Reshaping a nanobody against an NRDE family protein

The target was an NRDE family protein from Gammaproteobacteria, possibly a single domain of it. The site combined one face of a helix with neighbouring strands and loops.

Target sequence: MCTLSWVYHGNNHYEVYFNRDEQRSRLPALEPQSVLIDGVHCLMPIDPVGGGSWISTNEHGVTVCLLNFYQGMTPNGELTSRGLIIKRLASSCSSQTVDSRLLDMDLSSFAPFTVVSFDTRRTANETVLWTWDGEQLRRSHAFAPIVSAAMHFEEARQYRLKLFNELITTMPDQEVGRLFHQTYDANYPHLSPLMERNDARTVSFTSVVVSSSKQEMNYQSIDNHRNVDFRTSLSCLKNDIVEQGVFK

Starting nanobody: QVQLVESGGGSVQAGGSLRLSCAASGNTDIIFAYGWFRQAPGKEREGVAALVTPKGTTYYADSVKGRFTVSLDNAKNTVYLQMNSLKPEDTALYYCAASTTYKKGKGLAPELYNYWGQGTQVTVSA

Residues are numbered sequentially along each chain, without an antibody scheme. On the target, the helix supplied D99, L103 and D104, while the strands supplied W130 and the run from L137 to H141. All structures and changes in binding were computed, and none was checked by experiment. Each design was built on, and compared with, the best one so far, called the template.

The first design swapped I30Q in CDR1 and K55N in CDR2. I30 had rested against target R139, S140 and H141, and K55 had formed a salt bridge with target D104. My guess from the prediction was that the pair weakened binding severely, and neither swap was kept. The model could not place the variant reliably. Losing a nonpolar contact or a charge pair could each have been responsible.

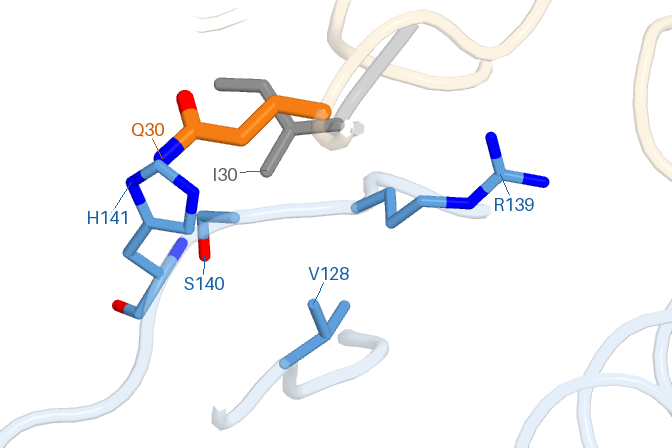
I30Q laid onto the template's pose near target V128, R139, S140 and H141, with the old side chain gray, the new one orange and target residues blue. Only one of the repeated predictions is pictured each time, with dashes for its possible hydrogen bonds; some don't hold up in repeat predictions, and the text doesn't count them.

The second design combined F32Y in CDR1 with T101E in CDR3. F32 had nestled among target L103, W130, L137, R138 and R139, and T101 had touched R138. The swaps left the nanobody a far weaker predicted binder, and the template stood. No dependable pose emerged. A hydroxyl in a largely nonpolar patch or a new charge near the strand may have been costly.

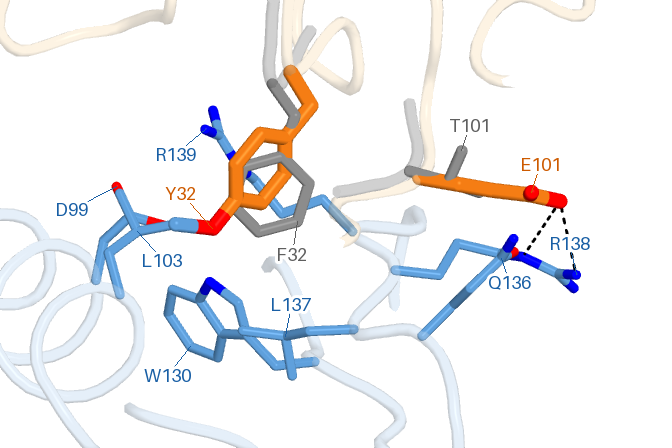
F32Y and T101E, with target L103, W130 and Q136 to R139.

In the third design, the binder was changed by I30H alone, again removing the isoleucine that lay along target R139 to H141. What followed for predicted binding was a large impairment, with no trustworthy pose, so I30 stayed. This isolated swap suggested that a branched aliphatic chain suited that surface better than a polar ring.

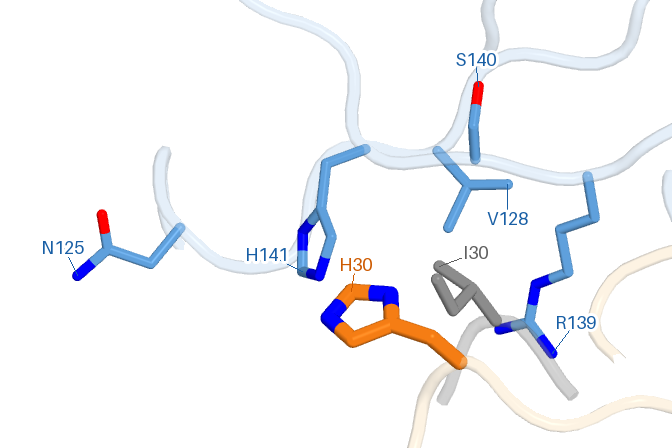
I30H, with target V128, R139, S140 and H141.

The fourth design made two CDR3 swaps, T100D and T101V. T100 had hydrogen bonded to target R139, backbone to backbone, and T101 had leaned on R138. The variant was predicted to bind more strongly and became the template. D100 kept the backbone bond and added packing and a salt bridge with R138, while V101 touched both Q136 and R138. The pair plausibly served both parts of the arginine, its charged tip and its nonpolar stem.

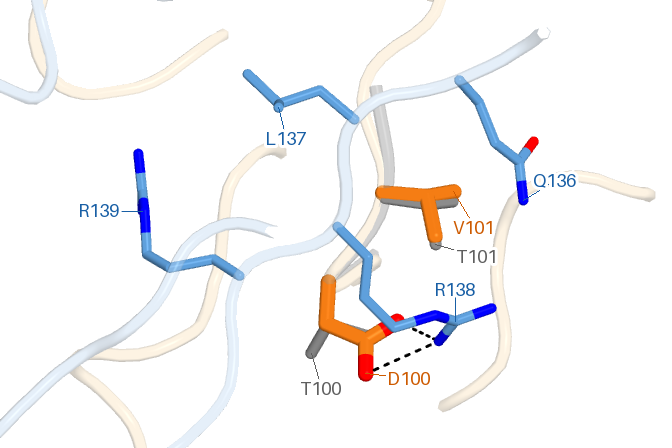
T100D and T101V, with target Q136 to R139.

The fifth design paired T53D in CDR2 with Y102V in CDR3. T53 had hydrogen bonded to target R139, and Y102 had lain against target L103 while pairing its backbone with L137. Going by the model, my guess was that these swaps greatly weakened binding, and both were dropped. The pose was uncertain. Valine may have been too short to reach the helix, though T53D could equally have been at fault.

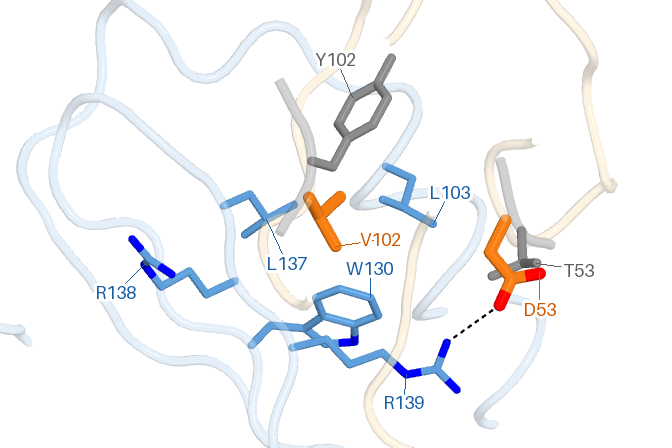
Y102V and T53D, with target L103, W130 and L137 to R139.

The sixth design carried I31D in CDR1 and P54K in CDR2. The backbone of I31 had bonded to target R139, and P54 had sat against target D99. The pair left a much poorer binder in the prediction and was discarded. No credible pose was found. Although each new charge had an opposite charge nearby, removing a hydrophobic residue and a rigid proline may have unsettled the loops.

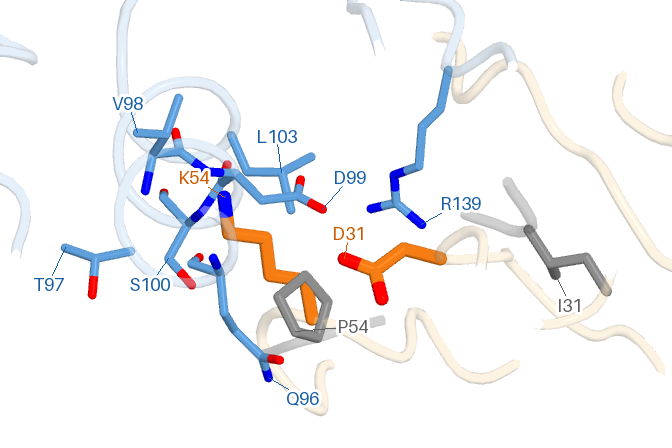
P54K and I31D laid onto the template's pose, with target Q96, D99, L103 and R139.

In the seventh design, the binder was changed by D29E in CDR1 and Y102D. D29 had touched and hydrogen bonded to target H141, and Y102 had spanned target L103 and L137. The computed result was a severe impairment, leaving the template unchanged. The binder again had no settled placement. Aspartate would be a poor neighbour for leucines, but the effect of D29E could not be separated out.

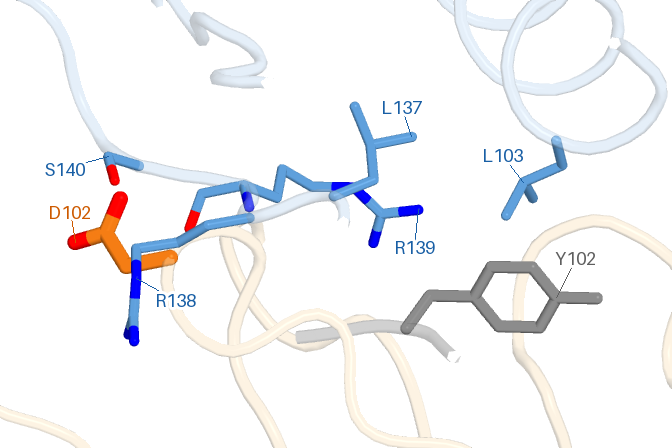
Y102D laid onto the template's pose, with target L103 and L137 to S140.

The eighth design tried F32Y by itself, altering the ring that sat among target L103, W130 and L137 to R139. The variant was expected to bind less strongly and was set aside. Y32 hydrogen bonded to target D99 and W130, but it no longer packed against W130, and binder T53 lost its bonds to R139. Accommodating the hydroxyl seemingly cost more than the new bonds returned.

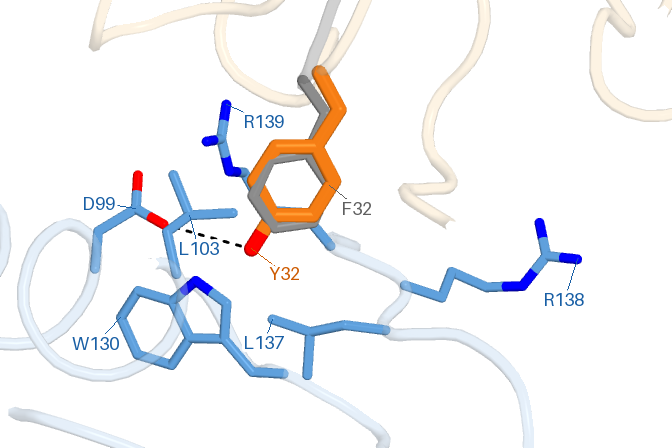
F32Y, with target D99, L103, W130 and L137 to R139.

The ninth design joined I31H with F32L, replacing the residue whose backbone bonded to target R139 and the ring beside target W130. My guess from the calculation was that binding stayed about the same, so the template was retained. H31 only grazed R139, and L32 touched just W130 and R139. Binder P54 reached target L103, but T53 lost its backbone bond to R139 and D100 lost its hold on R138. Apparently the aromatic ring was dispensable, at least alongside H31.

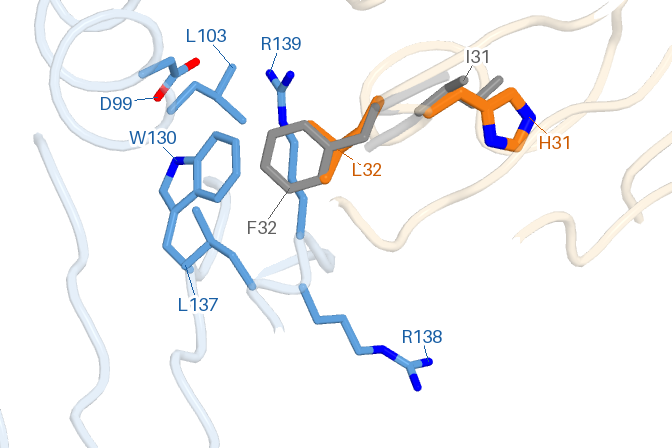
F32L and I31H, with target L103, W130 and L137 to R139.

The tenth design made two CDR1 swaps, N27D and F32P. N27 had rested on target H141, and F32 still filled the patch around target W130. The swaps left the nanobody a stronger predicted binder, and it became the template. D27 added a hydrogen bond to H141, P32 touched W130 and R139, and binder K104 bonded to the backbone of target D104. Binder D29 stopped packing on H141, and T53 lost a bond to R139. Aspartate is a good hydrogen bond acceptor and proline may have stiffened the loop, but neither could be credited alone.

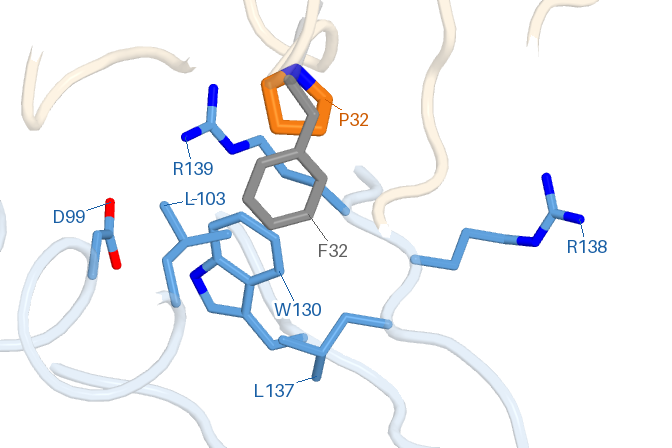
F32P, with target L103, W130 and L137 to R139.

In the eleventh design, the binder was changed by D100Q and V101L. D100 had salt bridged to target R138 and paired with the R139 backbone, while V101 had touched Q136 and R138. What followed in the model was enhanced binding, and both swaps were carried forward. Q100 traded the salt bridge for a hydrogen bond to R138, kept the backbone pairing and added a bond to the R139 backbone. L101 kept valine's partners, and binder K103 bonded to the backbone of target E135. Glutamine's ability to both donate and accept hydrogen bonds may have outweighed the lost charge.

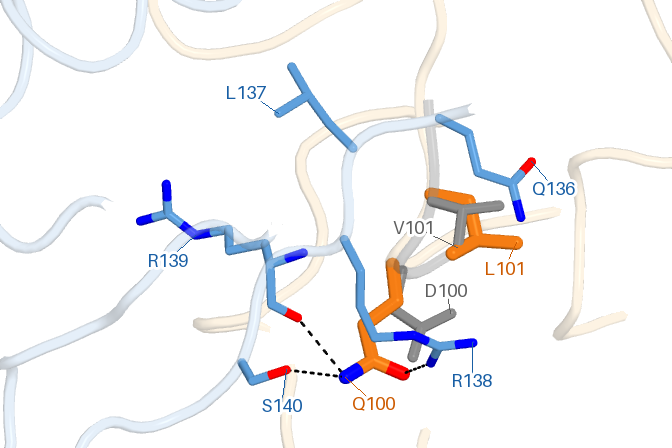
D100Q and V101L, with target Q136 to S140.

The twelfth design swapped G107L in CDR3, where glycine had made no lasting contact with the target. The variant was predicted to bind more strongly and took over as the template. L107 made no lasting contact either. Binder Y102 gained packing on target L137, and binder K103 exchanged its E135 backbone bond for contact with Q136. Leucine may have restrained the loop, but the contacts did not really explain the gain.

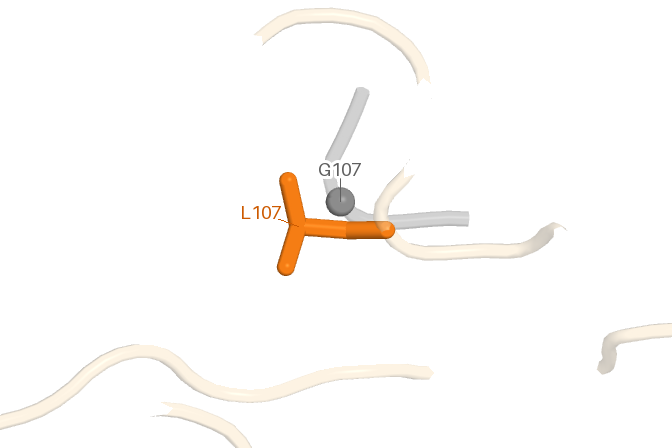
G107L, with no target residue close enough to draw.

The thirteenth design swapped D27E, lengthening the acid that had touched and hydrogen bonded to target H141. My guess from the prediction was that binding was essentially unchanged, and D27 stayed. E27 still touched H141 but lost the bond, while binder D29 gained one to the same histidine. The neighbouring acid seemed to compensate.

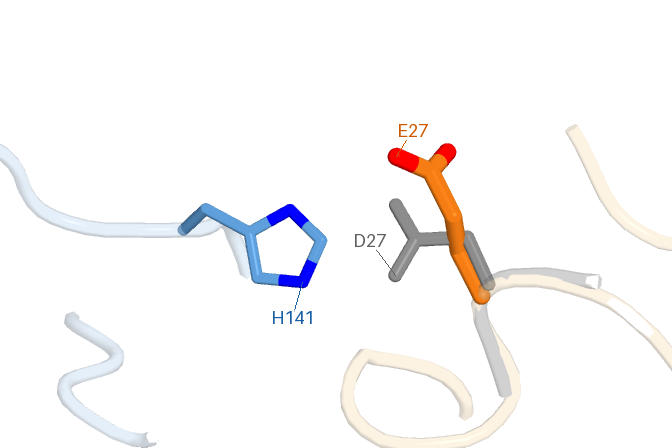
D27E, with target H141.

The fourteenth design combined I30S with K104P in CDR3. I30 had covered target R139 to H141, and binder K104 had touched target D104 and bonded to its backbone. The swaps left a far weaker predicted binder with no reliable pose, and were rejected. Serine offers little nonpolar surface, and proline could both remove a hydrogen bond donor and bend the loop, so either might have done the damage.

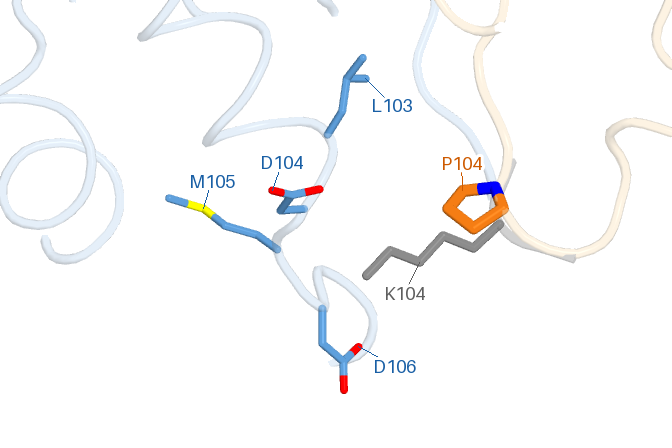
K104P laid onto the template's pose, with target L103 to D106.

The best design overall was the twelfth, carrying N27D, F32P, T100Q, T101L and G107L. It was predicted to bind far better than the starting nanobody, with a confidently modelled interface.

Final nanobody: QVQLVESGGGSVQAGGSLRLSCAASGDTDIIPAYGWFRQAPGKEREGVAALVTPKGTTYYADSVKGRFTVSLDNAKNTVYLQMNSLKPEDTALYYCAASQLYKKGKLLAPELYNYWGQGTQVTVSA

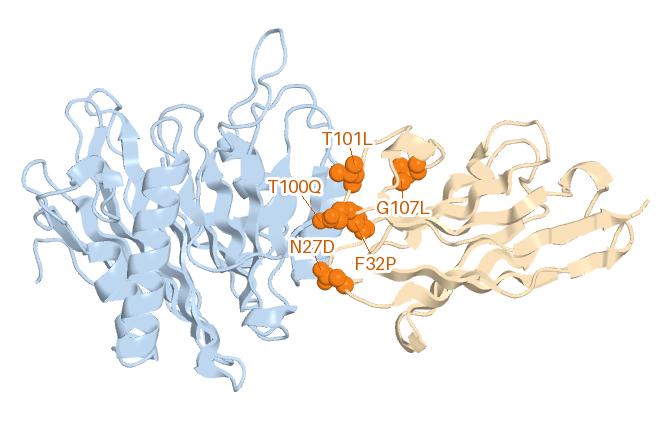
The final complex, with the target pale blue, the binder pale orange and side chains that differ from the start as orange spheres.

The predictions favored a binder that gripped the target strand from L137 to H141, with the backbones of binder residues 100 and 102 pairing with R139 and L137. Around target R138, they favored glutamine at binder position 100 together with leucine at 101. Target H141 suited an acid at binder position 27 and isoleucine beside it at 30. Near target W130, a compact nonpolar residue such as proline served at binder position 32. The best design also kept Y102 against target L103 and L137, P54 against the helix, K55 and K104 at target D104, and K103 in a salt bridge with target E135. Leucine was favored at binder position 107 without steady contact of its own.

The predictions argued against polar residues at binder position 30 and tyrosine at 32. Replacing Y102, P54, K55 or K104 also looked risky, although each was changed only alongside another swap.